Substitutions in a minibinder against a bacterial histidine phosphatase family protein

The starting design was a helical minibinder of 74 residues, modelled against a bacterial protein of the histidine phosphatase family. All structures and outcomes here were computed, and none was confirmed by experiment.

Target sequence: MNRRLIVMRHAKSSWSDEKLGDHDRPLNERGKKEAPEVARRLVELGWLPERLLSSDSKRTRETWKRMKPIFEEEEEVPKVVWIPDFYHGGMDEVSDALIELDDEIAEVMVLGHNPGWEAIVAFLSGEPVTMTTANAALLEGEGDTWEEALEQGSWELVEVIRPKEL

Starting design: QKVSDREFLLIAEDALGEFSDEDSSEEYIDLYNAFSVFLGFNEERLEFLRRNASKRAYEVMARAFKLAEEKAAQ

Folding the sequences together gives this model.
């Protein structure tokens, strides 16, 4: 069974309000602009996730808020699951969440933070890449279950969407 | 205060990887101010980043520190 995983880092956040804790920082204007551009590219490529698994930080919530209308135009909006452990998480937290999905759900997006998100791409594909904000790595894998599919080095890195290149 | 060294490092790596040559001096100073207020950023923690963080993350924060010091000296 073929599986698709979109590993996306949150869009650019604002540092201008020093009274906010890190978990509460919103997107800046660039982030608000770039997030929907990445979503539009995903739609163009036919990468339409069935589930979005995301940390619950302000900047990931706002990244999704800006992407959602693009998927709504296609009538293919993923069900969203907010996962607090993704905020400082990496491969272990993402693996735990993916294994809990119904195995019929084959197309998933995970939205979170570095350094863990770059580590996920490197672990699954064997191809380390730099992921700046709003970058989305497109991975293809195979397995009858998520647990079987999540083997180190077994995923193909198909493309990295970078808003600066769009 | 008041975050652990591990939490500080994780926040710094995520935050500092947001920055590039395209970001203004004012954005770097905003980064410094936010880290100083809520994450306890100072020279000791800059040295901690030098030893424990990626080279890029350290360089971003060192630049923010320098720009903030230069502005304070004006």
């Amino acid at each position: 069974m073929n599986r698709r995983l979109i590993v996306m880092r949150h869009a650019k956040s604002s540092w201008s309000d020093e009274k906010l804790g890190d978990h509460d920082r919103p997107l800046n204007e660039r982030g608000k602009k770039e997030a929907p551009e990445v979503a539009r590219r995903l739609v163009e490529l036919g990468w339409l996730p069935e589930r979005l698994l995301s940390s619950d930080s302000k900047r990931t919530r706002e990244t999704w808020k800006r992407m959602k209308p693009i998927f709504e135009e296609e009538e293919e909006v993923p069900k969203v699951v907010w996962i607090p452990d993704f905020y400082h998480g990496g491969m272990d937290e993402v693996s735990d969440a993916l294994i809990e999905l119904d195995d019929e759900i084959a197309e998933v997006m995970v939205l979170g933070h570095n350094p863990g998100w770059e580590a996920i791409v490197a672990f699954l594909s064997g191809e380390p890449v730099t992921m700046t904000t709003a970058n989305a790595a497109l991975l293809e894998g195979e397995g009858d279950t998520w647990e079987e599919a999540l083997e180190q080095g077994s995923w193909e890195l198909v493309e990295v969407i970078r808003p600066k290149e769009l | 205060q008041k975050v652990s060294d591990r939490e500080f490092l994780l926040i710094a790596e995520d935050a500092l990887g947001e920055f590039s040559d395209e970001d203004s001096s004012e954005e770097y100073i905003d980064l410094y101010n936010a880290f100083s207020v809520f994450l306890g950023f100072n020279e000791e923690r800059l040295e901690f980043l030098r030893r424990n963080a990626s080279k890029r993350a350290y360089e971003v924060m060192a630049r923010a520190f320098k720009l903030a010091e230069e502005k304070a000296a004006q």

The binder met the target mainly through two helices. Helix 1 placed Asp14 among target Arg9, His10, Arg59 and His113, and Glu18 beside target Lys12, Ser13 and Arg25. Binder Ala15 and Phe19 joined Asp30, Leu31, Ala34 and Phe35 of helix 2 around target Trp15, while the connecting loop paired acidic side chains with basic target residues. This design served as the first lead.

1. Mutant Asp14Leu was classified as strongly reducing predicted affinity. Binder Asp14 had formed salt bridges with target Arg9 and Arg59 and hydrogen bonds with target His10, His113 and the Asn114 backbone. With leucine, the binder could not be placed reliably. A hydrocarbon side chain presumably could not satisfy this basic, polar pocket. The starting design remained the current lead.

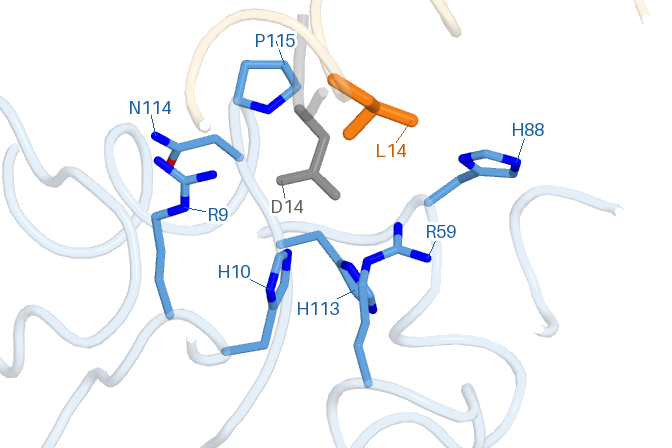
Asp14Leu is shown near target Arg9, His10, Arg59 and His113, with the old side chain in gray, the new one in orange and target residues in blue. Only one of the repeated predictions is pictured each time, with dashes for its possible hydrogen bonds; the discussion ignores those that don't recur across predictions.

2. The call for Asp14Leu + Glu22Lys was that predicted binding fell sharply. Besides removing the pocket aspartate, this mutant reversed the charge of a loop residue that had paired with target Arg30 and Lys164. No dependable binding geometry emerged. Charge repulsion may have contributed, but Asp14Leu had already caused a large loss alone, so the effect of Glu22Lys remained unknown. Neither was kept.

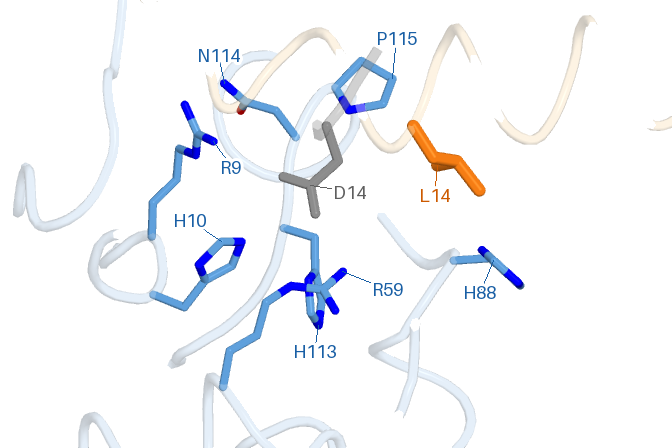
Asp14Leu is shown with target Arg9, His10, Arg59, His113 and Asn114.

3. With Ile11Ser + Glu18Leu, modelled binding deteriorated greatly against the current lead. Binder Ile11 had rested against target Asp22 and His88, while binder Glu18 had hydrogen-bonded to target Ser13 and formed a salt bridge with target Arg25. The mutant's placement was too uncertain to read new contacts. Lost packing, lost polar bonds or both could have been responsible, and the pair was dropped.

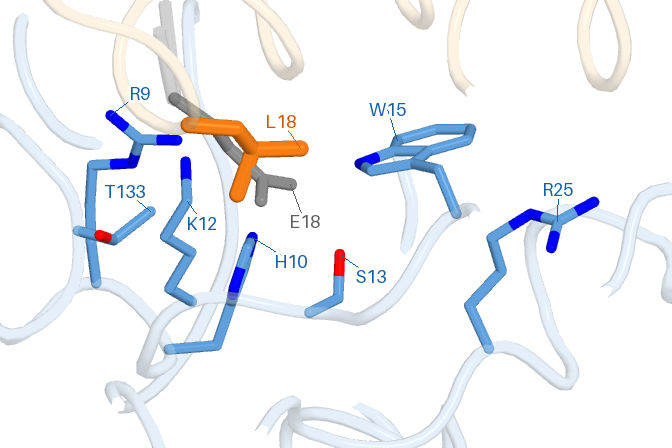
Glu18Leu is shown with target His10, Lys12, Ser13 and Arg25.

4. Per the model, Leu16Val + Ser20Phe probably enhanced recognition of the target. In the binder loop, Ser20 had only grazed target Lys164, whereas phenylalanine lay against both that residue and target Thr132. Position 16 in helix 1 made no consistent target contact with either side chain. The added ring surface was a plausible explanation, although the substitutions were not tested separately. Both were carried forward in the new lead.

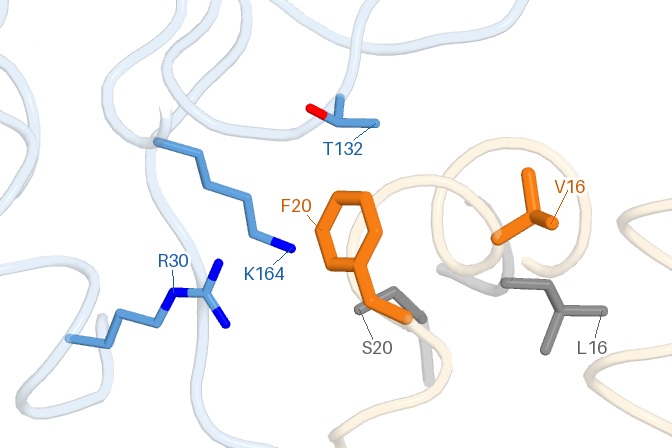
Ser20Phe and Leu16Val are shown with target Arg30, Thr132 and Lys164.

5. Mutant Ile11Lys behaved as a weaker binder in the prediction. The lysine preserved this helix 1 position's contacts with target Asp22 and His88 and added a salt bridge to that aspartate. However, binder Glu7 and Leu10 lost contact with target His88, and binder Asp14 lost its hydrogen bond to target His113 and lay near the like charge of target Asp22. The new ion pair apparently did not repay the disturbance around it, and Ile11 stayed.

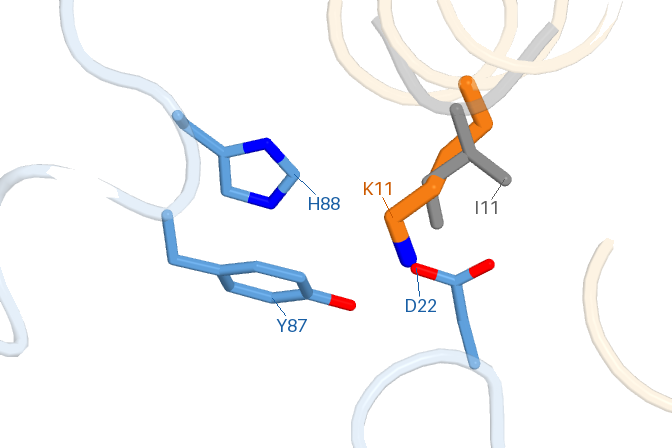
Ile11Lys is shown with target Asp22, Tyr87 and His88.

6. Mutant Leu31Met + Phe35His was classified as greatly lowering computed affinity. Both helix 2 positions touched target Trp15 before and after. Elsewhere, binder Glu18 lost a hydrogen bond to that tryptophan, and binder Asn33 gained contact with target Glu18. A flexible methionine and a smaller, more polar ring may have made a poorer seat for the indole, though their effects could not be separated. The pair was discarded.

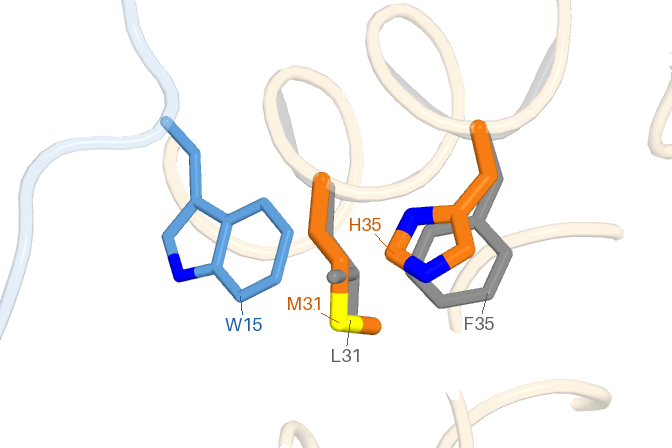
Leu31Met and Phe35His are shown with target Trp15.

7. For Ala15Ile + Glu27Asp, the call was a steep drop in expected binding. Isoleucine in helix 1 still contacted target Trp15, as alanine had. In helix 2, shortening Glu27 removed a marginal contact with target Lys12. The contacts did little to explain so large a loss, although crowding of the tryptophan by a branched side chain was possible. The current lead was unchanged.

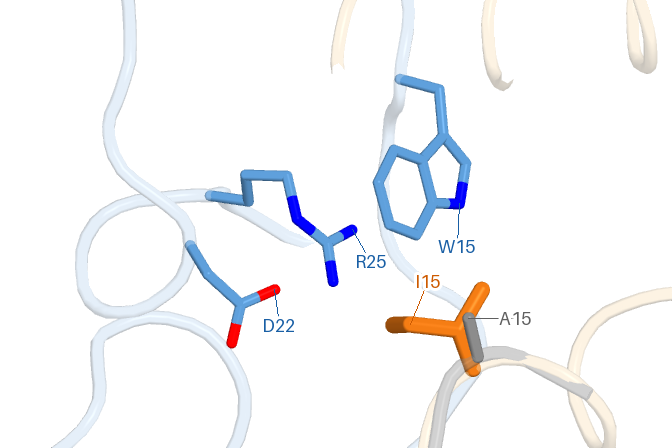
Ala15Ile is shown with target Trp15, Asp22 and Arg25.

8. With Gly17Tyr, predicted binding deteriorated severely. Gly17 in helix 1 had made a backbone-to-backbone hydrogen bond with target Thr133. Tyrosine instead reached target Arg9, Asn114, Glu118 and Thr130, hydrogen-bonding to the glutamate. Meanwhile, binder Asp14 lost its hold on target His113, and binder Glu7 left target His88. The ring probably prevented the close approach that glycine allowed, outweighing its own new contacts. Gly17 was retained.

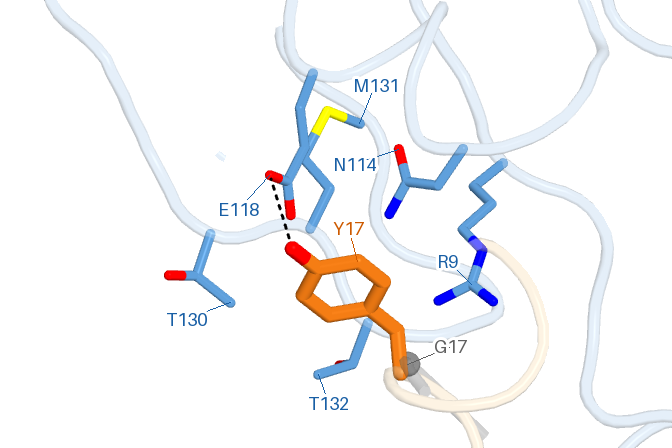
Gly17Tyr is shown with target Arg9, Asn114, Glu118 and Thr130.

9. According to the model, Ala34Gln probably impaired recognition. The glutamine in helix 2 kept alanine's contact with target Trp15, reached target Arg25 and hydrogen-bonded to the backbone of target Leu20. Across the interface, binder Gly17 lost its backbone bond to target Thr133, and binder Phe20 and Glu22 both disengaged from target Lys164. Accommodating the longer side chain may have shifted the binder. The substitution was not kept.

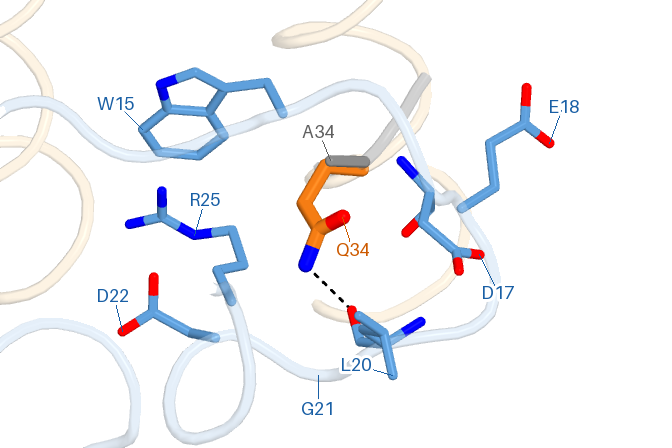
Ala34Gln is shown with target Trp15, Leu20 and Arg25.

10. Mutant Leu31Phe behaved as a badly compromised binder in the model. Phenylalanine still touched target Trp15, but neighbouring binder Ala34 no longer did, and a regained salt bridge between binder Glu22 and target Arg30 did not compensate. The result suggested that shape mattered at this helix 2 position as well as hydrophobicity, which was also compatible with the earlier methionine double mutant. Leu31 stayed.

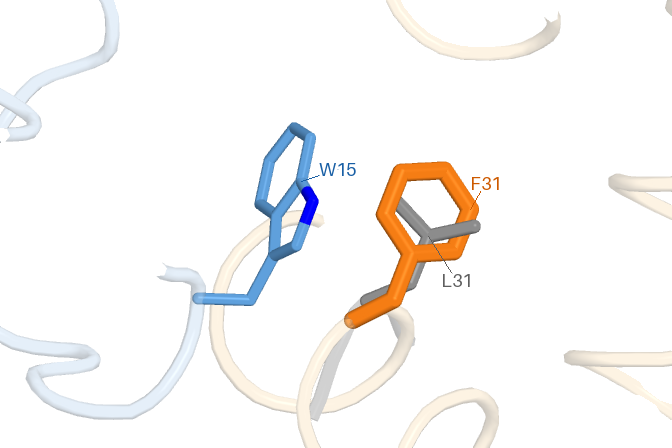
Leu31Phe is shown with target Trp15.

11. Mutant Glu18Asp + Leu39Ser was classified as enhancing predicted affinity. The shorter acid in helix 1 kept the hydrogen bonds to target Lys12, Ser13 and Trp15 and the salt bridge to target Arg25. Its packing moved from target His10, Trp15 and Thr133 to target Lys12 and Ser13. Binder Gly17 gained a hydrogen bond to target Thr133 and binder Phe20 reached target Lys12, while binder Phe38 left target Leu20. Loop position 39 had no lasting target contact in either form. Aspartate may have fitted the polar site more snugly, but neither substitution was isolated. Both entered the current lead.

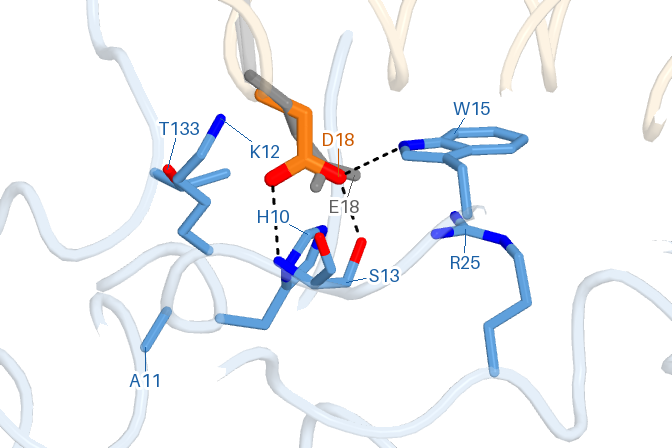
Glu18Asp is shown with target Lys12, Ser13, Trp15 and Arg25.

12. The call for Met61Leu was that predicted binding went up. Neither side chain at this helix 4 position engaged the target consistently, so the effect was presumably indirect, perhaps through the binder's internal packing. Binder Phe38 gained contacts with target Gly21 and Asp22, and binder Glu22 formed a salt bridge with target Lys12. Binder Gly17 lost its bond to the backbone of target Thr133, and binder Phe20 left target Lys12 and Arg30. These exchanges did not settle the cause. Leu61 was carried forward.

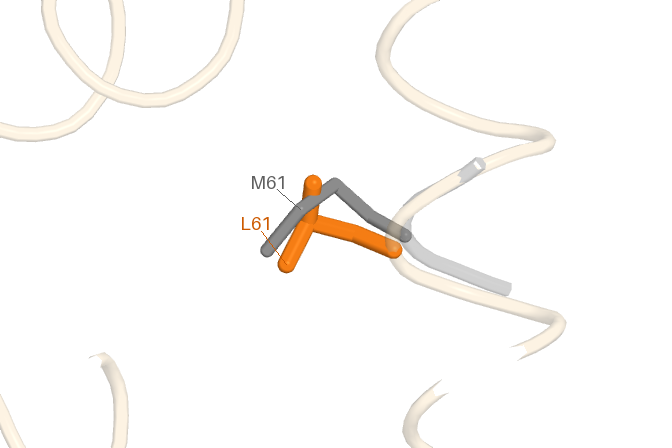
Met61Leu is shown, with no target residue near enough to be drawn.

13. With Ser25Asp + Phe38Asn, computed binding fell far below that of the current lead. Binder position 25 in helix 2 made no stable target contact before or after. At the other end of that helix, Phe38 had covered target Trp15, Gly21 and Asp22, whereas asparagine hydrogen-bonded to the backbone of target Glu18 and Leu20. The binder loop regained contacts with target Lys164, but binder Asp18 and Glu22 lost their salt bridges to target Arg25 and Lys12, respectively. Lost aromatic packing was a possible cause, and neither substitution was kept.

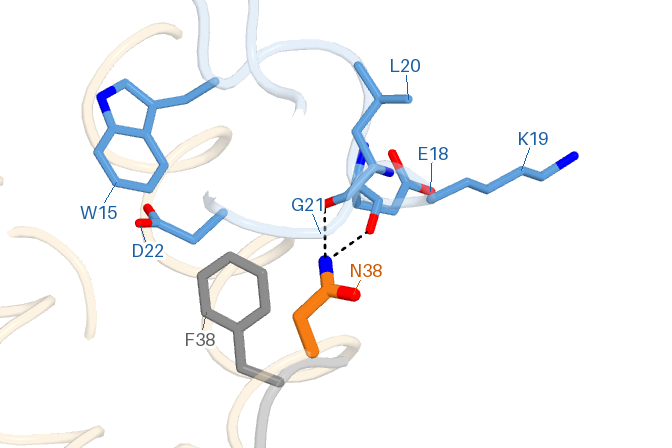
Phe38Asn is shown with target Trp15, Glu18, Leu20, Gly21 and Asp22.

14. Per the model, Phe38Asn alone probably impaired recognition severely. Asparagine again traded the ring's packing for hydrogen bonds to the backbone of target Glu18 and Leu20, and binder Glu22 again switched from target Lys12 to Lys164. The large loss therefore did not require Ser25Asp. Hydrogen bonds that compete with water were probably a poor exchange for buried nonpolar surface. Phe38 was retained.

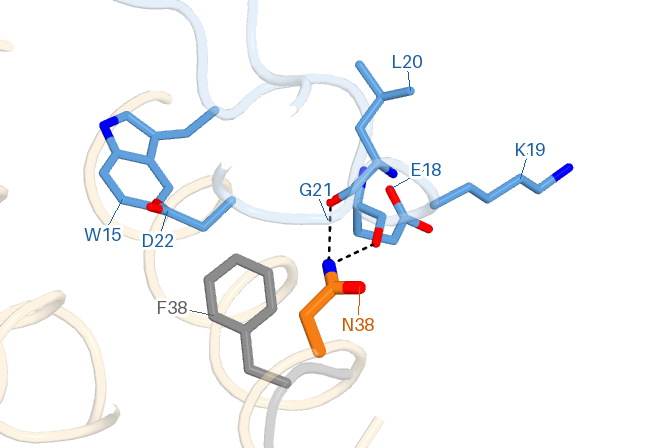
Phe38Asn is shown beside target Trp15 and the target stretch from Glu18 to Asp22.

15. Mutant Phe38Lys behaved as a much poorer binder in the prediction. Lysine lay along target Lys19 and Gly21 and hydrogen-bonded to the backbone of the former, but lacked the ring's contacts with target Trp15 and Asp22. The salt bridge from binder Glu22 to target Lys12 also disappeared. Both polar replacements thus pointed to a need for broad hydrophobic contact here. The current lead stood.

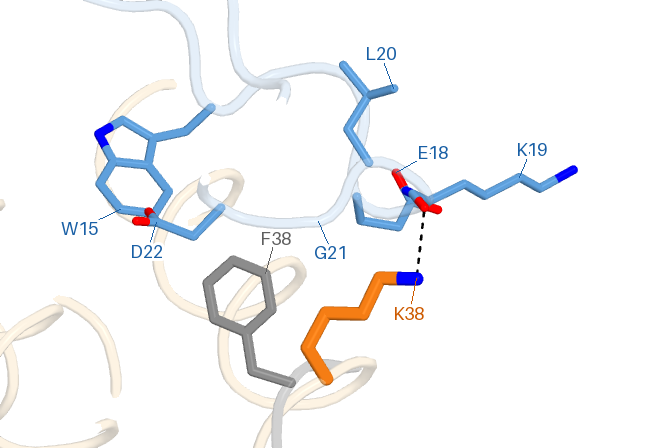
Phe38Lys is shown with target Trp15, Lys19, Gly21 and Asp22.

16. Mutant Ser36Arg + Val37Ala was classified as reducing expected affinity. In helix 2, position 36 had no persistent target contact as either residue, and alanine at 37 still touched target Glu18. Binder Phe20 gained contact with target Lys164, but binder Asp18 stopped packing against target Ser13, binder Glu22 lost its salt bridge to target Lys12, and binder Phe38 left target Gly21. The interface may have loosened, though neither substitution could be singled out. Both were dropped.

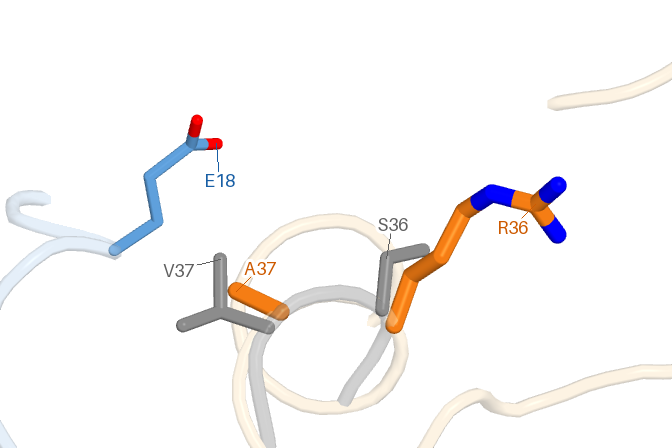
Val37Ala and Ser36Arg are shown with target Glu18.

The best design overall was mutant 12, which carried Leu16Val + Glu18Asp + Ser20Phe + Leu39Ser + Met61Leu. It was predicted to bind far better than the starting design, and its interface was modelled with confidence.

Final design: QKVSDREFLLIAEDAVGDFFDEDSSEEYIDLYNAFSVFSGFNEERLEFLRRNASKRAYEVLARAFKLAEEKAAQ

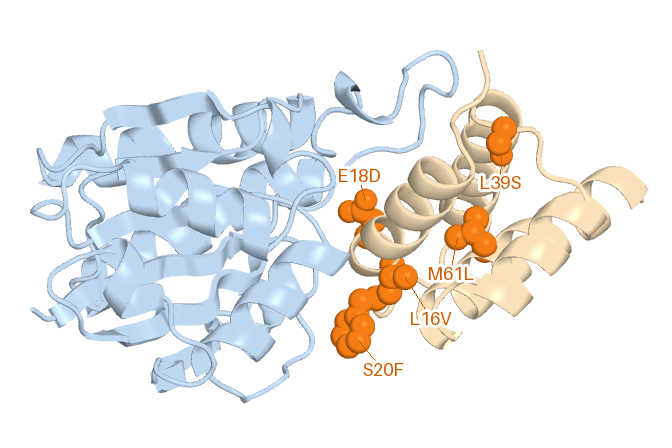
The whole final complex is shown with the target in pale blue, the binder in pale orange and the side chains that differ from the start as orange spheres.

The predictions favored two acidic anchors on binder helix 1: Asp14 in the pocket of target Arg9, His10, Arg59 and His113, and an acid at position 18, aspartate in the best design, facing target Ser13, Trp15 and Arg25. They also favored a closely fitted hydrophobic seat for target Trp15, built from binder Ala15, Phe19, Leu31, Ala34, Phe35 and Phe38. Phenylalanine at binder position 20, against target Thr132, was part of a favorable pair, and leucine at binder position 61 helped without steady target contact.

The predictions disfavored a hydrophobic replacement for binder Asp14, polar side chains in place of Phe38, lysine in place of Ile11, and extra bulk at Gly17, Leu31 or Ala34. Replacing the acid at binder position 18 with leucine, enlarging Ala15 and making Phe35 more polar also looked unfavorable, though each was seen only in a double mutant. Above all, the predictions favored preserving the acidic anchors and the fit around the target tryptophan over adding a hydrogen bond or salt bridge that unsettled existing contacts.